# Reshaping a nanobody against a bacterial phosphoesterase

Our starting design was a nanobody that sat mainly against the C-terminal strands of a bacterial phosphoesterase.

Target sequence: MSTRPFIGVVSDTHGYYDDALDELFAGAVRIVHAGDVGGLWVVSRLRELAPVTAVAGNVDLQDETLGLPWEAEARVGGRRVLVCHIGKSLMGRHDPVAEGYDLVVSGHSHKARVEWRDGTLFLNPGAAGRGRFGLPRTAALVELTDDGLEPRLVSLE

Starting nanobody: EVQLQASGGGLVQAGGSLRLSCAASGRLSLNEVIAWFRQAPGKEREFVTAIAWFVDFTSYTDSVKGRFTISRDNAKNTVYLEMNSLKPEDTAVYYCATTGSLSEFRYRNEDKLDYWGQGTQVTVSS

Predicted structure:
């Protein structure tokens, strides 16, 4: 049985790179970072594993060395991906379902969330930083299957 | 292995309300989804609604949006389905089921659920 292609999805690292991501994202066709990166070296570490699509979060605005956009899109295996740190801000500029996006990734809240709207997957992978206020630390994998996208949350605890 | 017990069915007039419960025993995974399906006489079993156990997620079939609300109580290992504005067309045996997948192509498909509870009858009279 062949391993299906997948997108690694991470957010809110806040300058911390959890070494578990090396194994988790091994073989990813793309890694998406939904913002609050916290330092260029986090993106550099992810780029050793796969091509990276990353956006700026609130903490990244003060670090000009990151040079990250507010919003990004990618095409992965024929799937259209839209990324913005703050989902509410993105929804003010886009109608992702009507525009034909398959996956919309956001962060900010540090809370993992999955929502399907008319075949479009809205995903927050949770936060992968050092942990705060008892919230679980998570990342996600999104497998690209013939039947559709398959999200899987993964605990980093 | 997960065991599920659905309860709370009964007879109610059109426009009325019922609350169904699905009590789970056993270990639920991070990606566990609990779904409600229903089967009306002479019809195939169909998806009604779903909730994720550990993450903020709900899903509803179109015909019940605005009338049904799914919720969970993790302390009691129980999922609830509050059914309001009931119609005769809602008459069915209601089943809860689980799968370890957050994909709608899995939890909406009765063939992809891992564990099923016994059904509870809901009858809505006109």
């Amino acid at each position: 049985m062949s391993t299906r292609p997948f997108i690694g999805v991470v957010s809110d690292t806040h300058g911390y790179y959890d070494d578990a991501l090396d194994e988790l994202f091994a073989g990813a066709v793309r890694i998406v970072h939904a913002g609050d990166v916290g330092g260029l070296w986090v993106v550099s570490r992810l780029r050793e594993l796969a091509p990276v699509t990353a956006v700026a979060g609130n903490v990244d605005l003060q670090d000009e060395t990151l040079g990250l956009p507010w919003e990004a899109e990618a095409r992965v295996g024929g799937r259209r991906v839209l990324v913005c740190h703050i989902g509410k801000s993105l929804m003010g500029r886009h109608d992702p379902v009507a525009e034909g996006y398959d996956l919309v990734v956001s962060g900010h809240s540090h809370k993992a969330r999955v929502e399907w709207r008319d075949g479009t997957l809205f995903l927050n992978p949770g936060a992968a930083g050092r942990g705060r206020f008892g919230l679980p630390r998570t990342a996600a994998l999104v497998e690209l299957t013939d039947d559709g996208l398959e999200p899987r949350l993964v605990s980093l605890e | 292995e997960v065991q599920l017990q659905a309860s709370g069915g009964g007879l109610v007039q059109a426009g009325g309300s019922l609350r169904l419960s699905c009590a789970a025993s056993g270990r639920l995974s991070l990606n566990e989804v609990i779904a409600w399906f229903r089967q009306a006489p002479g019809k195939e079993r169909e998806f009604v609604t779903a909730i994720a156990w550990f993450v903020d997620f709900t899903s509803y079939t179109d015909s019940v949006k605005g009338r049904f609300t799914i919720s969970r109580d993790n302390a009691k290992n129980t999922v609830y389905l509050e059914m309001n504005s009931l119609k005769p067309e809602d008459t069915a045996v209601y089943y809860c089921a689980t799968t370890g997948s957050l994909s709608e192509f899995r939890y909406r498909n009765e063939d992809k659920l891992d564990y099923w509870g016994q059904g509870t009858q809901v009858t809505v009279s006109s």

Numbering runs sequentially along each chain, not by an antibody scheme. Every structure and change in binding was computed, and none was confirmed by measurement.

The binder's CDR1 lay along target residues R152 to S155. CDR2 reached the target's R113, V114 and L153, while CDR3 gathered around its W116 and E150. We'll compare each variant with the reference, the best design up to that point.

## S103->K

Adding S103->K to CDR3 should make binding much weaker. The serine had rested against target E150. Lysine might seem a natural partner for that acid, but the variant had no reliable placement, so perhaps the longer chain lacked room.

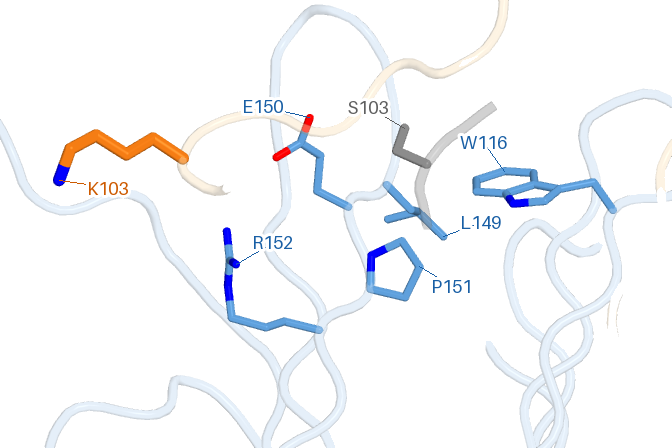
S103->K overlaid on the reference pose near target W116, E150 and R152, with the old side chain gray, the new one orange and target residues blue. Each close-up shows one of several predicted models, with close polar atoms joined by dashes; only those that persist from model to model count as bonds in the text.

## E104->W

For E104->W in CDR3, the model expected binding to rise, and this variant became the reference. The glutamate had leaned on target W116, yet the tryptophan found no lasting contact. Instead, the pose shifted, bringing binder F54 against target P136, T138 and L153.

The binder gave up D56's salt bridge to R113, L102's backbone hydrogen bond to W116 and F105's contact with D147. The benefit was probably indirect, coming from the new seating.

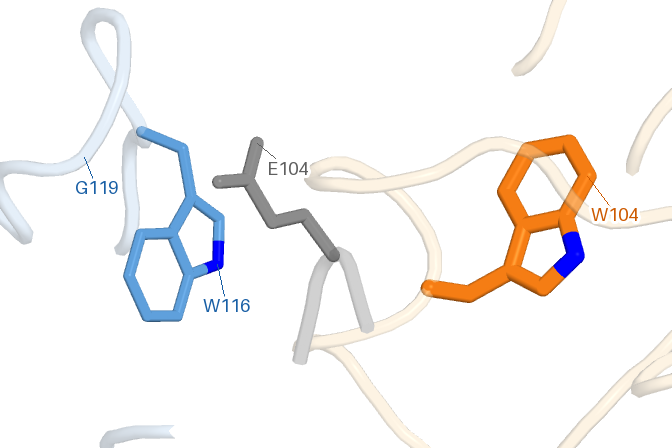
E104->W beside target W116 and G119.

## F105->R

What F105->R did to predicted binding was reduce it sharply. This CDR3 phenylalanine only grazed target W116, so that contact hardly explains why the arginine variant could not be placed with confidence. The ring may have supported the loop itself.

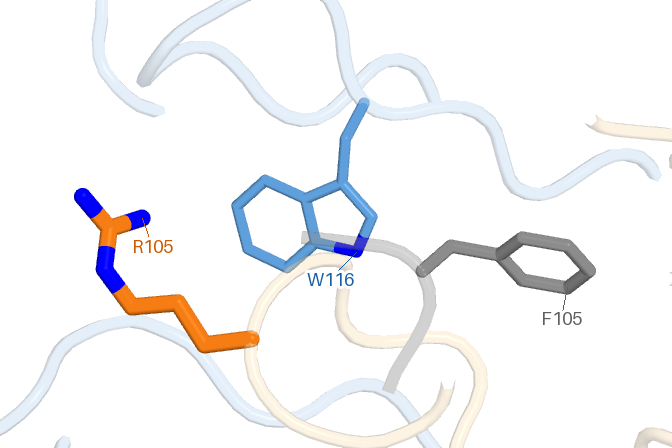
F105->R overlaid on the reference pose, with target W116.

## S101->E

Introduced into CDR3, S101->E was a large predicted setback. The serine had just brushed target E150, and the variant found no dependable pose. A second acid there could have brought both crowding and repulsion.

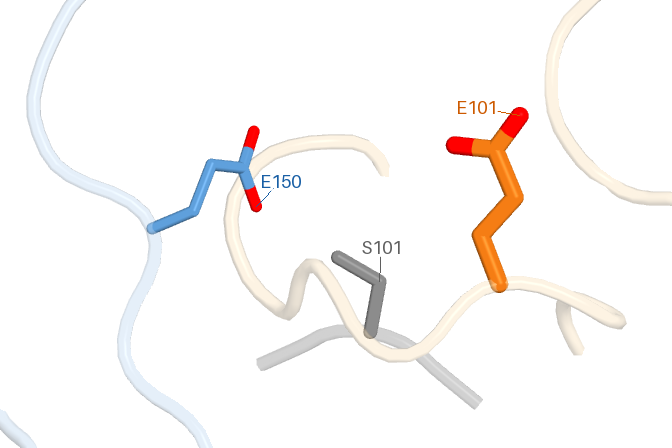
S101->E overlaid on the reference pose, with target E150.

## F54->I

Putting F54->I into CDR2 should weaken binding greatly. The ring had covered target P136, T138 and L153, whereas isoleucine held no consistent contact. Binder D56 also lost the salt bridge it now made with target K111. Greasiness alone was apparently insufficient without a ring's reach and flat face.

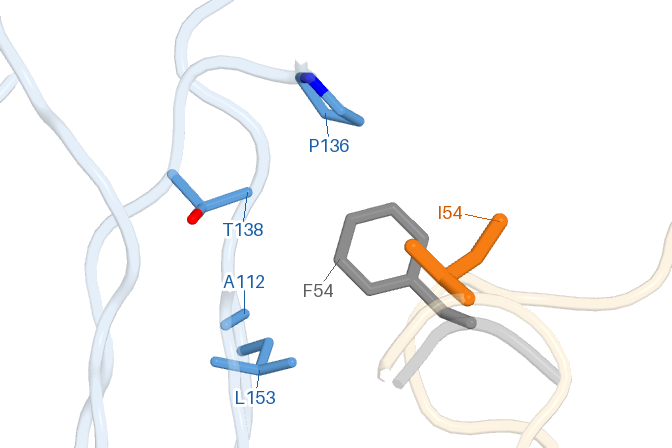
F54->I with target A112, P136, T138 and L153.

## R106->S

With R106->S in CDR3, the model expected binding to fall steeply. In the reference, the arginine lay against target W116; with serine, no convincing complex emerged. Arginine's long chain and flat, charged tip suit an aromatic ring, and serine offers neither.

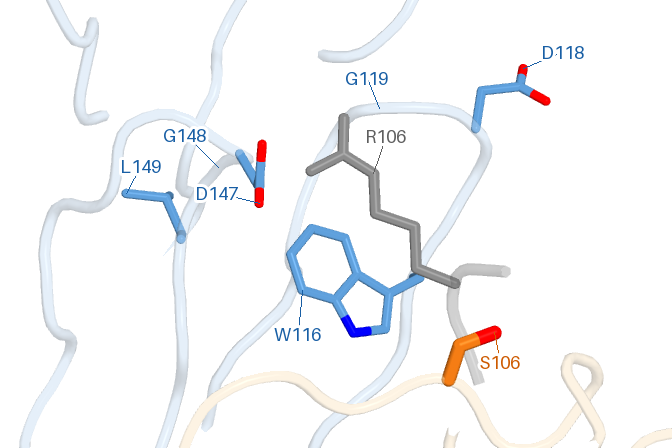
R106->S overlaid on the reference pose, near target W116, D118 and D147.

## Y107->I

The Y107->I variant cut predicted binding heavily. This CDR3 tyrosine had made a hydrogen bond to the backbone of target D147. Isoleucine's side chain cannot do that, which may be why its pose remained uncertain.

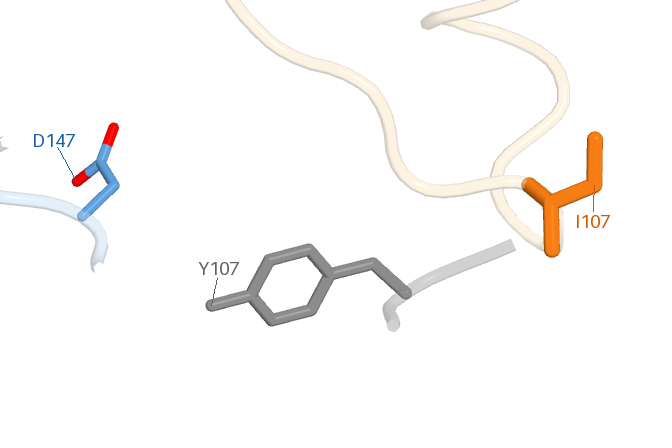
Y107->I overlaid on the reference pose, with target D147.

## R106->G

Back at the CDR3 arginine, R106->G was a major setback for modelled binding. Glycine left no side chain to meet target W116, and no trustworthy pose was found. As with serine, lost reach is a plausible cause.

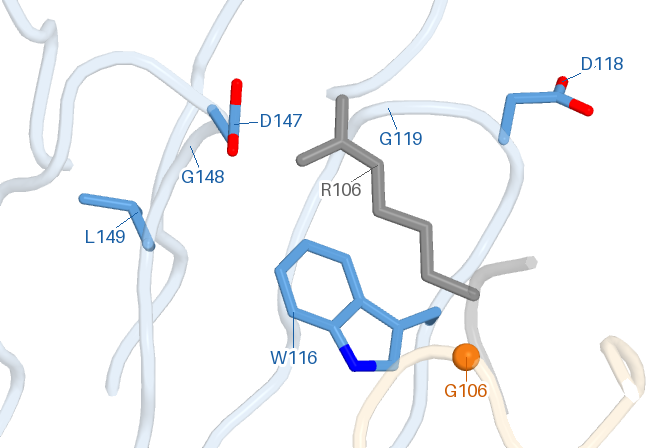
R106->G overlaid on the reference pose, near target W116, D118 and D147.

## L102->F

Adding L102->F to CDR3 should loosen binding considerably. Leucine had nestled against the target's hydrophobic V114 and L153. Phenylalanine is hydrophobic too, but gave no settled pose, suggesting that a broader, stiffer side chain fitted poorly.

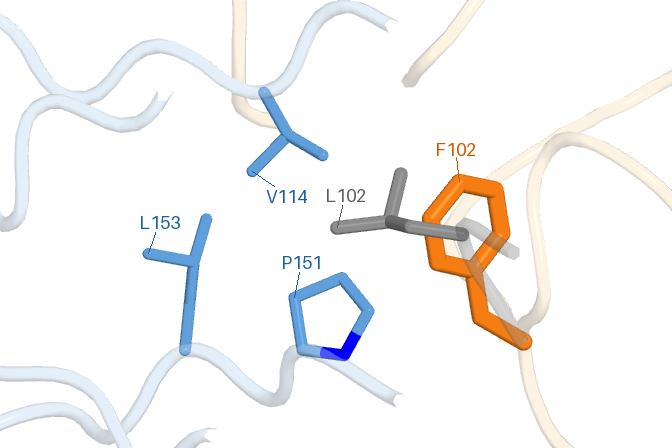
L102->F overlaid on the reference pose, with target V114, P151 and L153.

## N31->W

For N31->W in CDR1, the model expected a large drop in binding. Asparagine had touched target R152 and L153 and hydrogen-bonded to the L153 backbone. The tryptophan variant could not be positioned reliably, perhaps because it was too bulky so close to the strand.

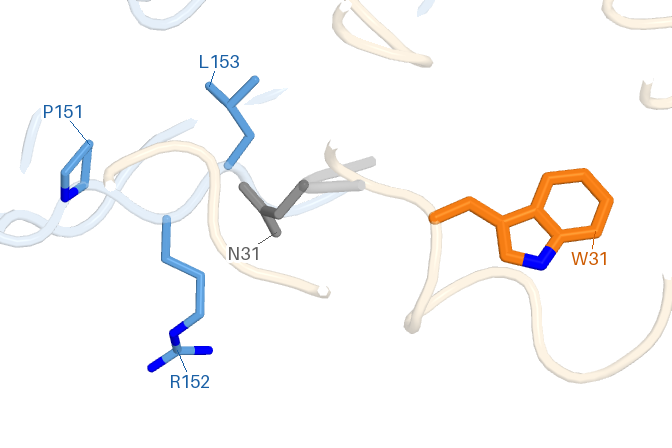
N31->W overlaid on the reference pose, with target P151, R152 and L153.

## N31->D

At the same position, N31->D reduced predicted binding, though less severely. Aspartate kept the R152 contact and the backbone hydrogen bond but no longer nestled against L153. Binder S101 gained a hydrogen bond to target E150, evidently without making up the difference. Together, the two substitutions suggest a preference for a compact, neutral side chain, even beside an arginine.

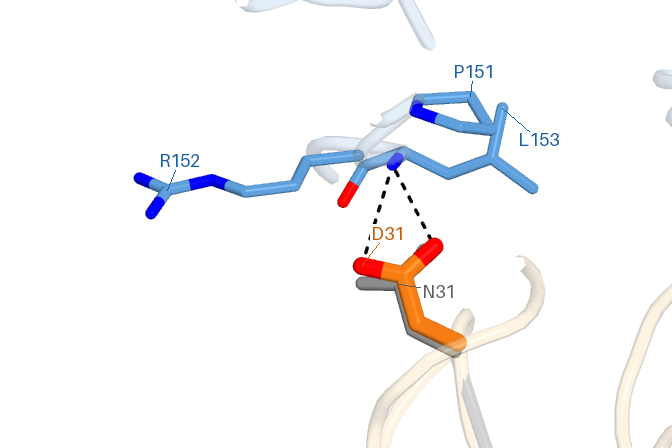
N31->D with target P151, R152 and L153.

## S101->G

In CDR3, S101->G was a severe predicted setback, with no clear pose. The serine's faint contact with target E150 explains little. Since both glutamate and glycine fared badly, serine may have helped hold the loop's shape.

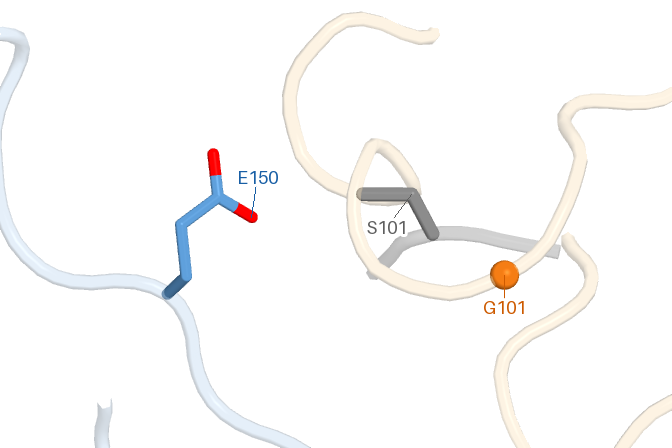
S101->G overlaid on the reference pose, with target E150.

## R106->N

Placing R106->N in CDR3 should also make binding far weaker. The amide kept some polarity but lacked the length and charge that arginine had brought to target W116, and the pose was again unresolved. All three replacements point toward a need for those features, without separating them.

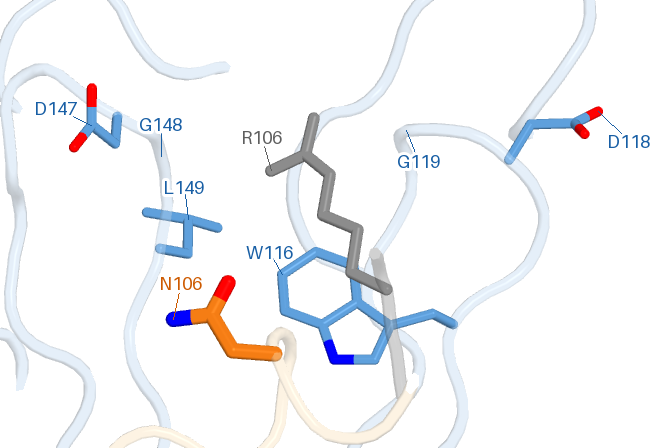
R106->N overlaid on the reference pose, near target W116, D118 and D147.

## F57->L

For F57->L in CDR2, the model expected stronger binding, so this variant became the reference, keeping W104. Phenylalanine had rested on target E115, while leucine only skimmed V114. Elsewhere, binder S103 gained contact with target W116. The smaller side chain may have let CDR3 settle closer.

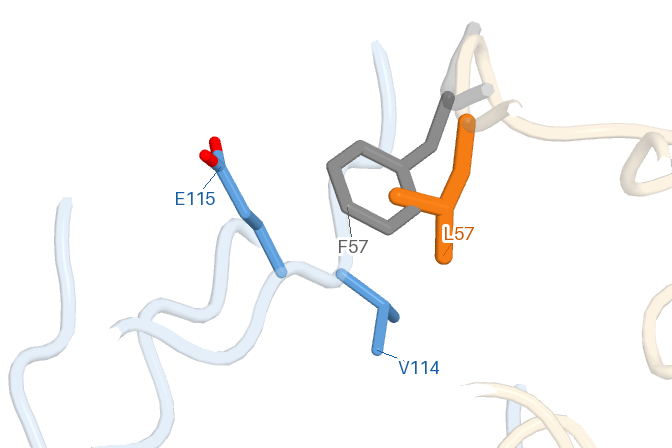
F57->L with target V114 and E115.

## F105->R alongside L57

On this new reference, F105->R again lowered predicted binding drastically. The CDR3 ring had still made only glancing contact with target W116, and arginine again left the placement in doubt. The repeat fits a structural role for the ring, without proving one.

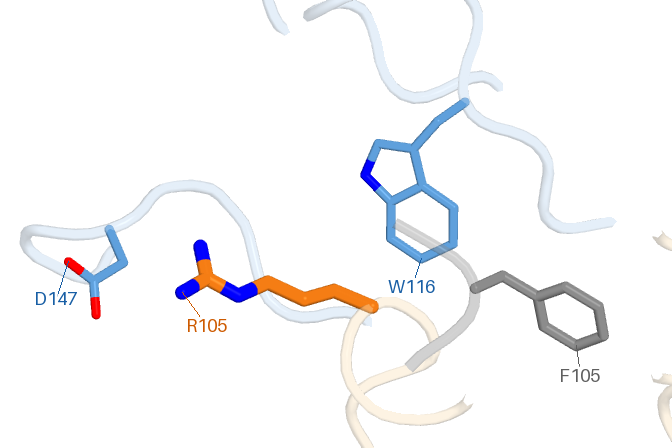
F105->R overlaid on the reference pose, with target W116 and D147.

## F54->Y

Introduced into CDR2, F54->Y was essentially neutral for predicted binding, and the reference stayed. Tyrosine kept phenylalanine's contacts with target P136 and L153 but lost those with A112 and T138. Binder S103 also lost a hydrogen bond to target E150. Set beside isoleucine, this suggests that the aromatic ring mattered most.

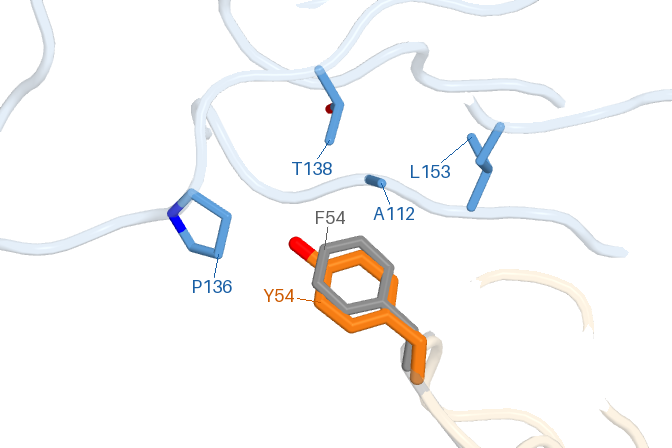
F54->Y with target A112, P136, T138 and L153.

## The final design and what the target wants

The best design carried E104->W and F57->L. It was predicted to bind far better than the start, with moderate confidence in its interface.

Final nanobody: EVQLQASGGGLVQAGGSLRLSCAASGRLSLNEVIAWFRQAPGKEREFVTAIAWFVDLTSYTDSVKGRFTISRDNAKNTVYLEMNSLKPEDTAVYYCATTGSLSWFRYRNEDKLDYWGQGTQVTVSS

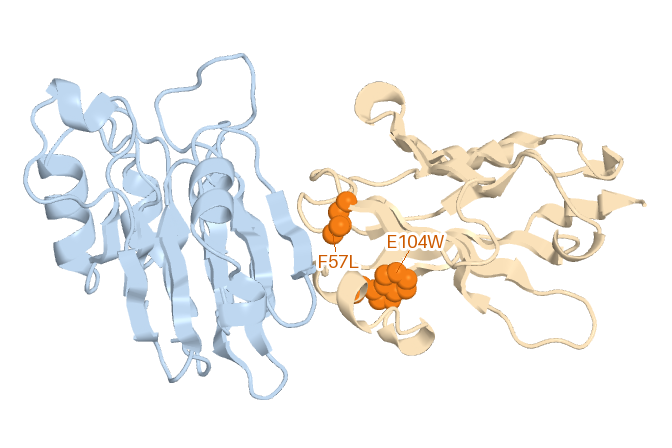
The final complex, with the target pale blue, the binder pale orange and the side chains that differ from the start as orange spheres.

So what did the predictions favor? First, hydrophobic cover around target L153: an aromatic ring at binder position 54, also reaching P136 and T138, and leucine at 102, also touching V114. Binder L30 and V55 added cover nearby, though neither was varied.

Second, they favored well-fitted partners around that patch: binder N31 and Y107 hydrogen-bonding to the target backbone at L153 and D147, a long R106 against W116, and a small S103 meeting W116 and E150. Binder D56, also untested, paired with target K111.

Finally, they favored W104 and L57, and keeping S101 and F105, although these barely met the target, if at all. On this evidence, avoid added bulk at binder positions 31, 102 and 103, shortening 106, removing the rings at 54, 105 or 107, and adding a charge merely because its opposite lies nearby.